# Nanobody substitutions at a strand surface of an IPT/TIG domain-containing protein

The surface covered by the nanobody was a largely nonpolar patch of β-strands, with an adjoining loop, on an IPT/TIG domain-containing protein from Betaproteobacteria. Leucine, methionine, alanine and valine made up much of it, alongside a glycine, a serine and an arginine.

Target sequence, possibly a single domain of the protein: MNFLKLRRVVWATLFVCGTAMAAPHASVPSVATVGRPVAVTGGGFNPGALISVRVTGPGDTVSMAAVVVAADGSLTHTLVVAQDGAHRVQLLLADGSAATPELLFQATR

Starting nanobody (VHH) sequence: DVQLVESGGGLVQPGGSLRLSCAASESISNAVWMAWYRQGPGEQRELVAVILGEGTPRYADSVKGRFTISRDNAKNMVYLLMSNLRPEDTAVYYCNRNFFGPWGQGTQVTVSS

A model of the two together, with the target as the first chain:
């Protein structure tokens, strides 16, 4: 049985023993209502890791949150935004790099 | 633009305790994100603890129950109380404010028998 630890041997793509992880991914509904919960969901993260969530809204407003990855590599984070307009959500690794492609949603009243 | 200076690291035996300090050059009262990161030898930097503006801490599972982050706005200090230390906790520890601003030099923690 060949084993690949995805994070350690990114160049030598071999089999991984234990839980195999897909690449990190995330999604958010493309439209949301101001003042109502919006769920960011994702998977393929390292179980138990603390992932930063940066939300950039209208007027370049920025908020930050942190979420602990579940044992199955999934995560769920709930947002409530105060302004209508475009919002961008970035899940970030500890070095500040993007863990996933940027998510976009429009908030309406 | 805020300077952050980490201190309090050292050599400690497994099961031991240390308290790390982070001194800020300016008031942290309005900071909505104060966090501790660590980077072990040959490892990527990881976020280990964060305290948000409302004072609700979050921890990576690898340190939950052993580490406690706190802040003292009057002294412009952030602390990381580390207990029951393990060899895996060996790393340079960094504090950071409001996202990924300039990093300080960090403070070395070595857990070895």
């Amino acid at each position: 049985m060949n084993f690949l630890k995805l994070r350690r041997v990114v160049w030598a793509t071999l089999f991984v023993c234990g839980t195999a992880m897909a690449a990190p991914h995330a999604s958010v509904p493309s439209v949301a209502t101001v003042g109502r919960p919006v769920a960011v969901t994702g998977g393929g993260f390292n179980p138990g890791a603390l992932i930063s969530v940066r939300v950039t809204g209208p007027g370049d407003t920025v908020s930050m949150a942190a979420v602990v990855v579940a044992a199955d590599g999934s995560l769920t984070h709930t947002l409530v935004v105060a302004q209508d307009g475009a919002h961008r959500v970035q899940l970030l690794l500890a070095d500040g790099s993007a863990a996933t492609p940027e998510l976009l949603f429009q908030a309406t009243r | 633009d805020v300077q952050l200076v980490e201190s309090g690291g050292g050599l400690v035996q497994p099961g031991g305790s240390l308290r790390l300090s982070c001194a800020a050059s300016e008031s942290i009262s309005n900071a909505v994100w104060m966090a501790w990161y660590r980077q072990g030898p040959g490892e990527q930097r990881e976020l280990v603890a964060v305290i948000l503006g409302e004072g609700t801490p979050r921890y990576a599972d690898s340190v939950k129950g052993r580490f406690t982050i706190s802040r003292d706005n009057a002294k412009n200090m952030v602390y990381l109380l580390m207990s029951n230390l393990r060899p895996e906790d060996t790393a340079v520890y960094y504090c950071n404010r409001n996202f990924f601003g300039p990093w300080g030099q960090g403070t070395q923690v070595t857990v070895s028998s």

Residues were numbered sequentially along each chain, without an antibody numbering scheme. In the starting complex, binder Trp33 in CDR1 lay against target Ser52, Met64, Ala65 and Ala66. Binder Arg58 in CDR2 met target Leu50 and Ala66, and binder Phe99 in CDR3 met target Met64. From the binder framework, Tyr37 and Arg45 touched target Ala94, Leu47 touched target Leu50, and Asp61 formed a backbone-to-backbone hydrogen bond with target Gly48.

Each candidate was made from, and compared with, the best design up to that point, termed the parent. All structures and binding changes were computational predictions, not experimental observations.

## 1. W33L

W33L decreased predicted affinity. The tryptophan had spanned target Ser52, Met64, Ala65 and Ala66, whereas the leucine variant could not be placed on the target with confidence. A broad, flat ring can cover small side chains and exposed strand backbone, and the smaller, branched leucine probably covered this patch less well. The starting design remained the parent.

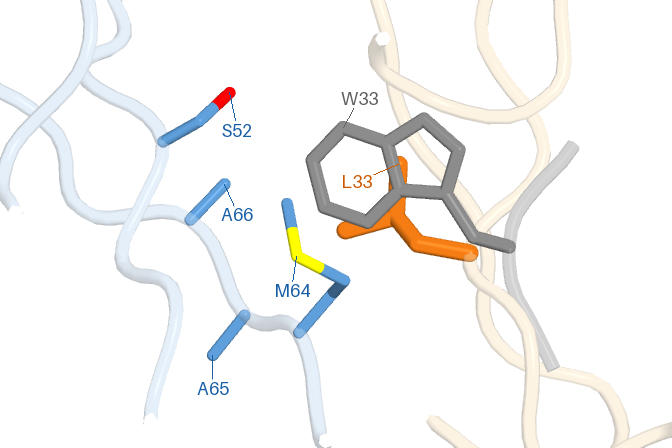
W33L, with the old side chain in gray, the new one in orange and target Ser52, Met64, Ala65 and Ala66 in blue. In every panel, a dashed line is a polar contact in that particular model; the text follows the consensus of the predictions, so the two can differ.

## 2. R58D+Y59A+F99Y+F100Y

The calculation strongly disfavored R58D+Y59A+F99Y+F100Y. In the parent, binder Arg58 rested on target Leu50 and Ala66, and binder Phe99 on target Met64. Binder Tyr59 only grazed target Leu50 and Val68, and binder Phe100 had no consistent partner. The candidate had no reliable binding mode. Charge reversal, loss of a ring or added hydroxyl groups could each have contributed.

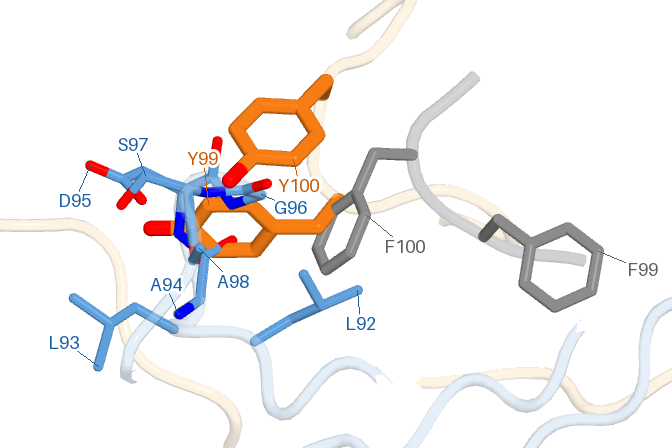
F99Y+F100Y, overlaid on the parent's pose, beside target residues Leu92 to Ala98.

## 3. A31V+W33L+F100Q

A31V+W33L+F100Q was inferior by the score. Of the binder residues replaced, only Trp33 had made steady contact, over target Ser52 and Met64 to Ala66, and the candidate's placement was uncertain. The result resembled that of W33L alone, so the added substitutions evidently did not compensate for the missing ring.

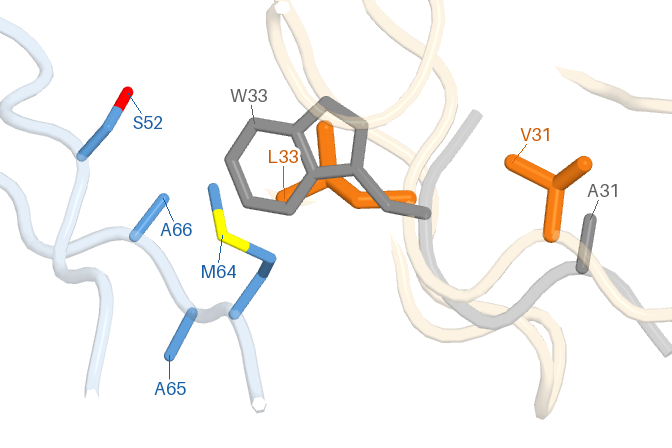
A31V+W33L with target Ser52, Met64, Ala65 and Ala66.

## 4. N98D

N98D increased predicted affinity. Neither asparagine nor aspartate at this CDR3 position contacted the target steadily. Elsewhere, however, binder Arg58 gained a hydrogen bond to the backbone of target Ala66, and binder Phe99 came to rest against target Arg54. The effect was presumably indirect, perhaps through the loop's conformation or a longer-range attraction between the new negative charge and target Arg54. This candidate became the parent.

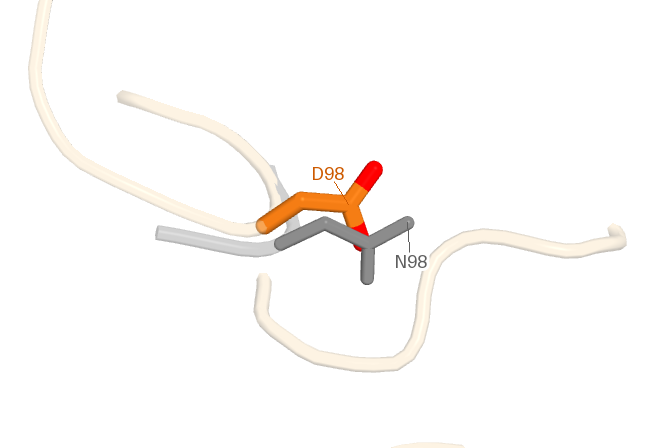
N98D, with no target residue near enough to be drawn.

## 5. L52E

With L52E, predicted affinity decreased sharply. Binder Leu52 in CDR2 had touched target Ala65, but the glutamate found no stable partner. Binder Phe99 also lost target Arg54, and binder Phe100 lost a contact with target Leu92 that was present in the parent. An alanine methyl group offers a carboxylate nothing in return for displaced water, which probably made this a poor site for the charge.

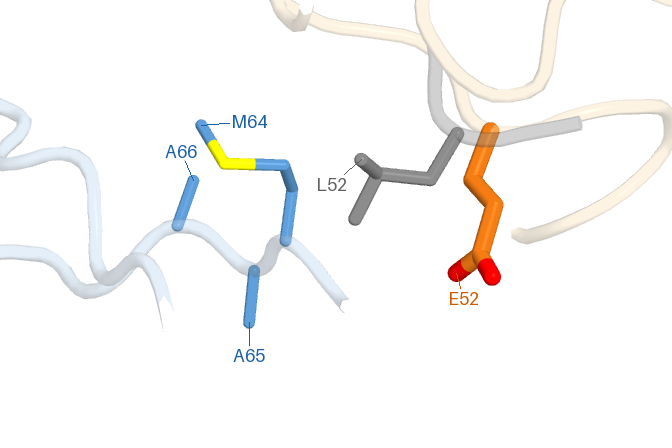
L52E with target Met64, Ala65 and Ala66.

## 6. V50T+R58Y+Y59R+F99N

V50T+R58Y+Y59R+F99N was far inferior by the score, and its position on the target was unresolved. Binder Val50 and Tyr59 had been marginal contacts. Binder Arg58, however, had hydrogen-bonded to target Ala66, and binder Phe99 had covered target Arg54, Val62 and Met64. A small, polar asparagine would be unlikely to reproduce that packing, although no substitution could be singled out.

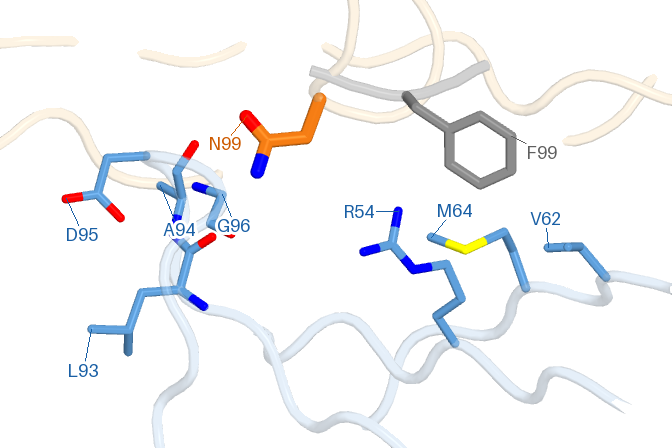
F99N, overlaid on the parent's pose, near target Arg54, Val62, Met64 and Leu93 to Gly96.

## 7. R58T+Y59W+F99Y+F100A

A large decrease in predicted affinity followed R58T+Y59W+F99Y+F100A. The set removed the binder arginine that reached the backbone of target Ala66, along with the binder Phe100 ring, which lay on target Leu92, Ala94 and Gly96. It also enlarged the aromatic side chains at binder positions 59 and 99. No dependable complex emerged to distinguish lost contacts from crowding.

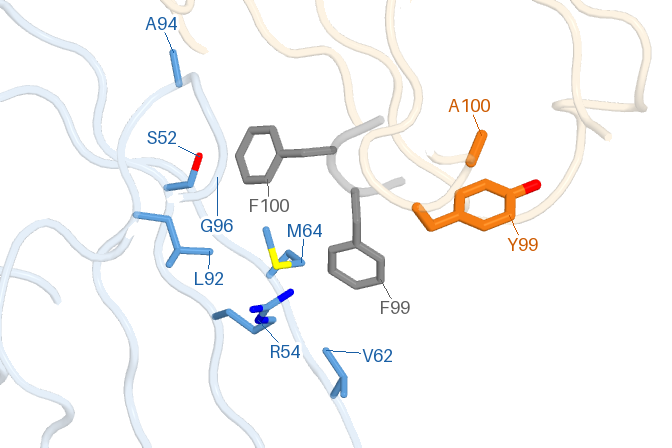
F99Y+F100A, overlaid on the parent's pose, near target Arg54, Val62, Met64, Leu92, Ala94 and Gly96.

## 8. A31V+W33R+R58K+F99S

A31V+W33R+R58K+F99S was heavily disfavored by the calculation. Binder Arg33 hydrogen-bonded to target Ser52 and still touched target Met64, but lacked the tryptophan's contact with target Ala66. Binder Lys58 preserved the backbone hydrogen bond without the arginine's packing. Binder Val31 and Ser99 made no steady contact, while binder Phe100 gained target Met64. The new interactions apparently did not offset the loss of nonpolar packing.

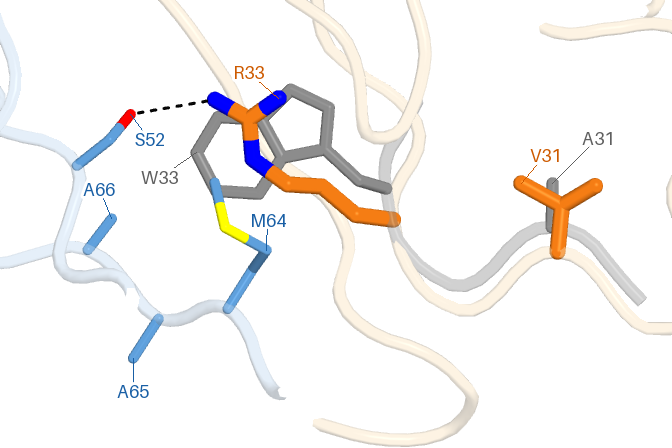
A31V+W33R with target Ser52, Met64, Ala65 and Ala66.

## 9. W33G

W33G greatly decreased predicted affinity. Glycine removed the whole side chain that had covered target Ser52, Met64 and Ala66, and the model no longer settled on a binding orientation. Like W33L, this single substitution suggested a need for a broad side chain at binder position 33. Added backbone flexibility may also have played a part.

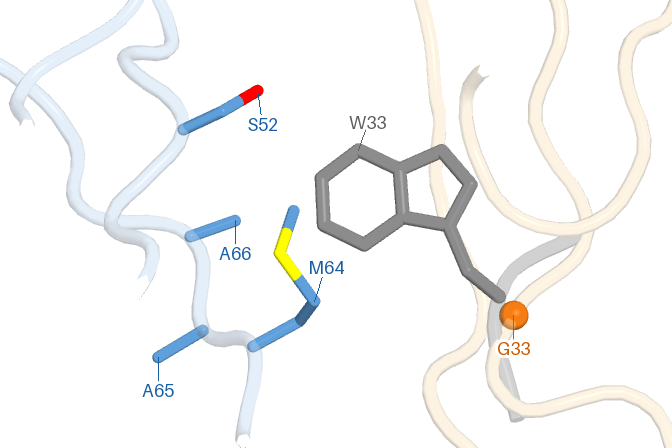
W33G, overlaid on the parent's pose, with target Ser52, Met64, Ala65 and Ala66.

## 10. V50P+Y59F+F100L

By the score, V50P+Y59F+F100L was markedly inferior. Binder Val50 and Tyr59 had only brushed the area around target Leu50, whereas binder Phe100 had rested on target Leu92, Ala94 and Gly96. The new contacts could not be assigned reliably. Proline may have distorted the binder backbone, or leucine may have fitted less well than the ring it replaced.

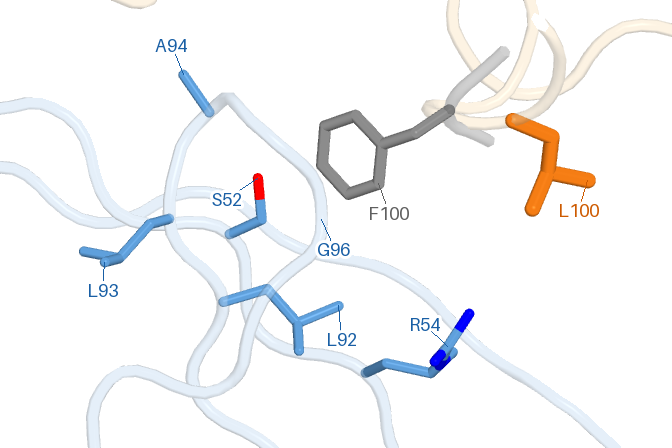
F100L, overlaid on the parent's pose, near target Ser52, Arg54, Leu92, Ala94 and Gly96.

## 11. Y59R

Y59R was strongly disfavored by the calculation and left no well-defined complex. Binder Tyr59 had made only glancing contact with target Leu50 and Val68, so the contacts did not explain the size of the effect. The tyrosine may have supported the shape of CDR2, or a positive charge may have been unsuitable beside these nonpolar residues.

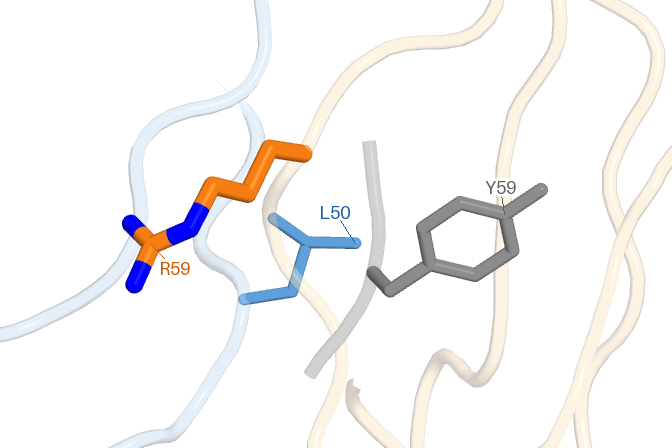
Y59R, overlaid on the parent's pose, with target Leu50.

## 12. V50A+L52V+R58H+F99I

Predicted affinity decreased substantially with V50A+L52V+R58H+F99I. Every substitution shortened a binder side chain, including those that had reached target Ala65 (binder Leu52), target Leu50 and Ala66 (binder Arg58), and target Arg54, Val62 and Met64 (binder Phe99). The candidate lacked a convincing placement, plausibly because its reach was reduced at several points at once.

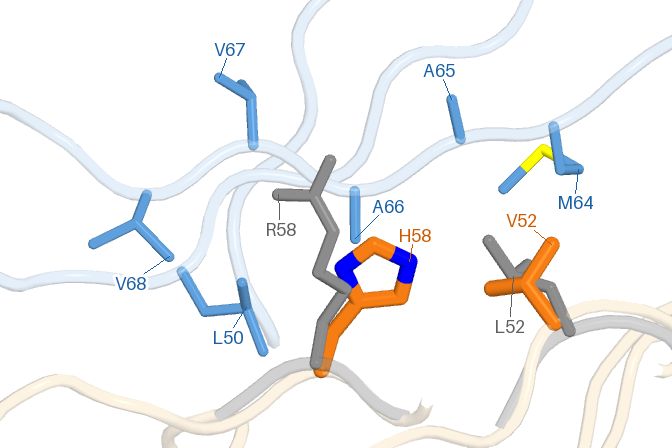
L52V+R58H, overlaid on the parent's pose, with target Leu50 and Met64 to Val68.

## 13. W33G+R58T+F100G

W33G+R58T+F100G proved far inferior by the score. Binder Thr58 still met target Leu50 and Ala66 but made no backbone hydrogen bond, and neither glycine retained the contacts of the ring it replaced. Binder Val32 picked up target Met64, while binder Phe99 lost target Arg54 and Val62. W33G alone had already been very costly, so the share of the other substitutions was unclear.

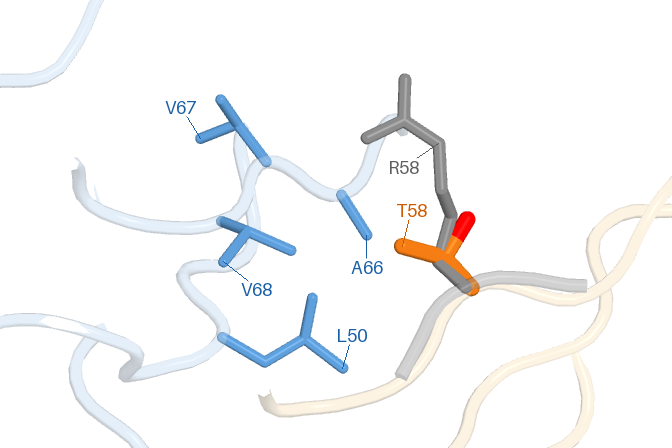
R58T with target Leu50, Ala66, Val67 and Val68.

## 14. N30G+V32N+R58K+F99L

The calculation favored N30G+V32N+R58K+F99L. Binder Lys58 kept the hydrogen bond and packing with target Ala66, though not the contact with target Leu50. Like arginine, lysine carries a hydrogen-bond donor on a long, flexible chain. Binder Leu99 lay against target Leu92, whereas the phenylalanine had met target Arg54, Val62 and Met64. Binder positions 30 and 32 had no steady contact before or after.

These contacts did not account for the gain, and no substitution was isolated. All four were carried forward with N98D in the new parent.

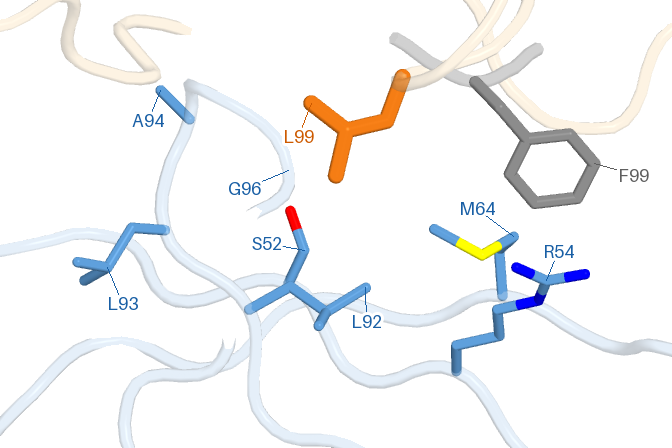
F99L near target Ser52, Arg54, Met64, Leu92 and Ala94.

## 15. W33Y+L52M+Y59R+L99D

W33Y+L52M+Y59R+L99D caused a steep decrease in predicted affinity, and the nanobody adopted a different orientation. Binder residues 33 and 52 left the patch around target Met64 and Ala65 for target Val68. Binder Arg59 skimmed target Leu50, and binder Asp99 lost the leucine's contact with target Leu92. Because the set included Y59R, strongly disfavored alone in the previous parent, it said little about tyrosine at binder position 33.

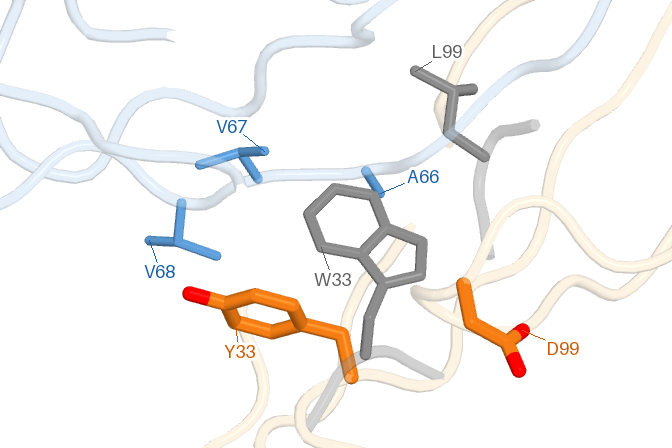
W33Y+L99D, with the parent overlaid on the new pose, beside target Ala66, Val67 and Val68.

## 16. K58L+Y59D+L99N+F100T

K58L+Y59D+L99N+F100T was much inferior to the parent by the score. A leucine side chain could not donate the hydrogen bond that binder Lys58 had made to target Ala66. Small polar residues replaced binder Leu99, which had touched target Leu92, and binder Phe100, which in this parent touched target Arg54 and Gly96. These changes, with the new charge at binder position 59, may explain why no trustworthy complex was obtained.

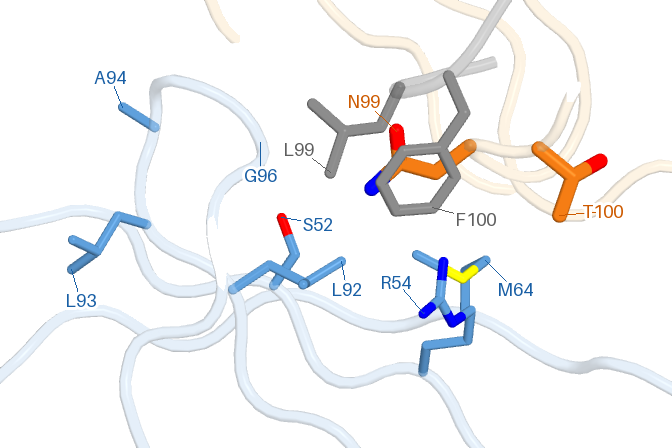
L99N+F100T near target Arg54, Met64, Leu92 and Gly96.

## 17. K58R+L99F+F100M

For K58R+L99F+F100M, predicted affinity decreased greatly. The parent's contacts from these positions, with target Ala66, Leu92, Arg54 and Gly96, gave way to an uncertain placement. Two substitutions restored residues of earlier parents, which cast suspicion on the exchange of the rigid binder Phe100 ring for a flexible methionine. F100M was not tested alone, however, and the reversions may have carried their own cost.

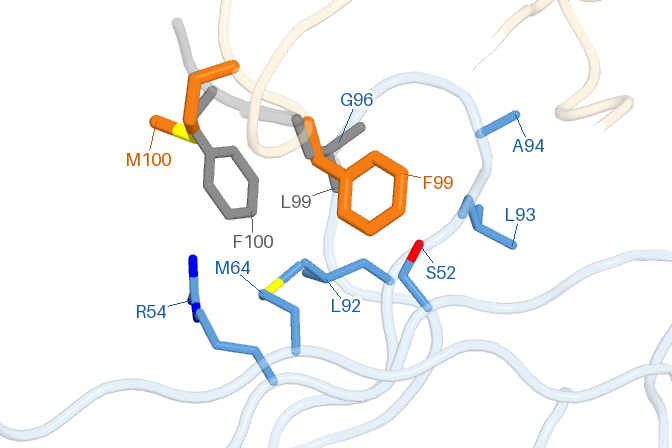
L99F+F100M near target Arg54, Met64, Leu92 and Gly96.

## 18. W33F+E54D+T56S

W33F+E54D+T56S was superior by the score. Binder Phe33 kept target Met64 and Ala65 but gave up target Ser52 and Ala66. Binder Val50 now packed against target Ala66, and binder Leu52 lost target Ala65. Positions 54 and 56 in the binder's CDR2 remained without steady contact. The smaller ring may have preserved flat, nonpolar packing while letting binder Val50 approach, but the gain could be assigned only to the set. All three substitutions were retained.

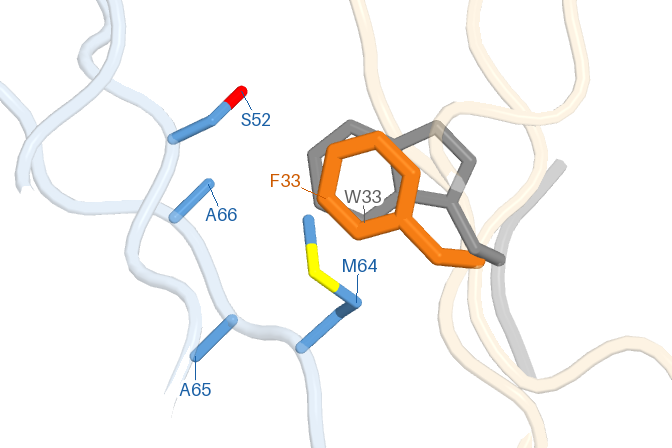
W33F with target Ser52, Met64, Ala65 and Ala66.

## Final design and preferences of the target

Candidate 18 was the best design overall. It carried N30G+V32N+W33F+E54D+T56S+R58K+N98D+F99L, its predicted affinity was far above that of the starting nanobody, and its interface was modelled with confidence.

Final sequence: DVQLVESGGGLVQPGGSLRLSCAASESISGANFMAWYRQGPGEQRELVAVILGDGSPKYADSVKGRFTISRDNAKNMVYLLMSNLRPEDTAVYYCNRDLFGPWGQGTQVTVSS

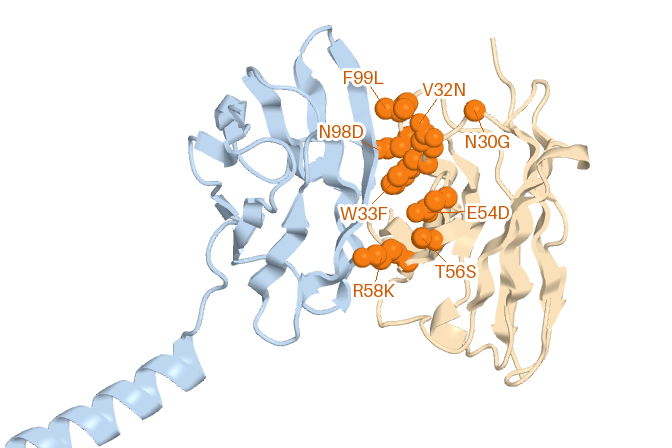
The final complex, with the target in pale blue, the binder in pale orange and side chains that differ from the start as orange spheres.

The final interface centered on target Met64 to Ala66. Binder Phe33, Asp98 and Leu99 gathered around target Met64, with Phe33 also covering target Ala65. Binder Val50 rested on target Ala66, and binder Lys58 hydrogen-bonded to that residue's backbone. The framework residues at the interface were never varied and kept their partners: binder Tyr37 and Arg45 with target Ala94, binder Leu47 with target Leu50, and binder Asp61 with target Gly48.

On the binder, the predictions favored an aromatic ring, phenylalanine or tryptophan, at position 33 and a long hydrogen-bond donor, lysine or arginine, at position 58. They also favored aspartate over asparagine at position 98. Every retained design had a hydrophobic leucine or phenylalanine at position 99 and kept Leu52, Tyr59 and Phe100, although these last three were not among the final steady contacts. The evidence for positions 58, 99 and 100 came only from combined substitutions.

The clearest binder changes to avoid, each disfavored on its own, were leucine or glycine at position 33, glutamate at position 52 and arginine at position 59. Overall, the predictions favored nonpolar cover over the target's methionine and alanines, together with a hydrogen bond to the exposed strand backbone.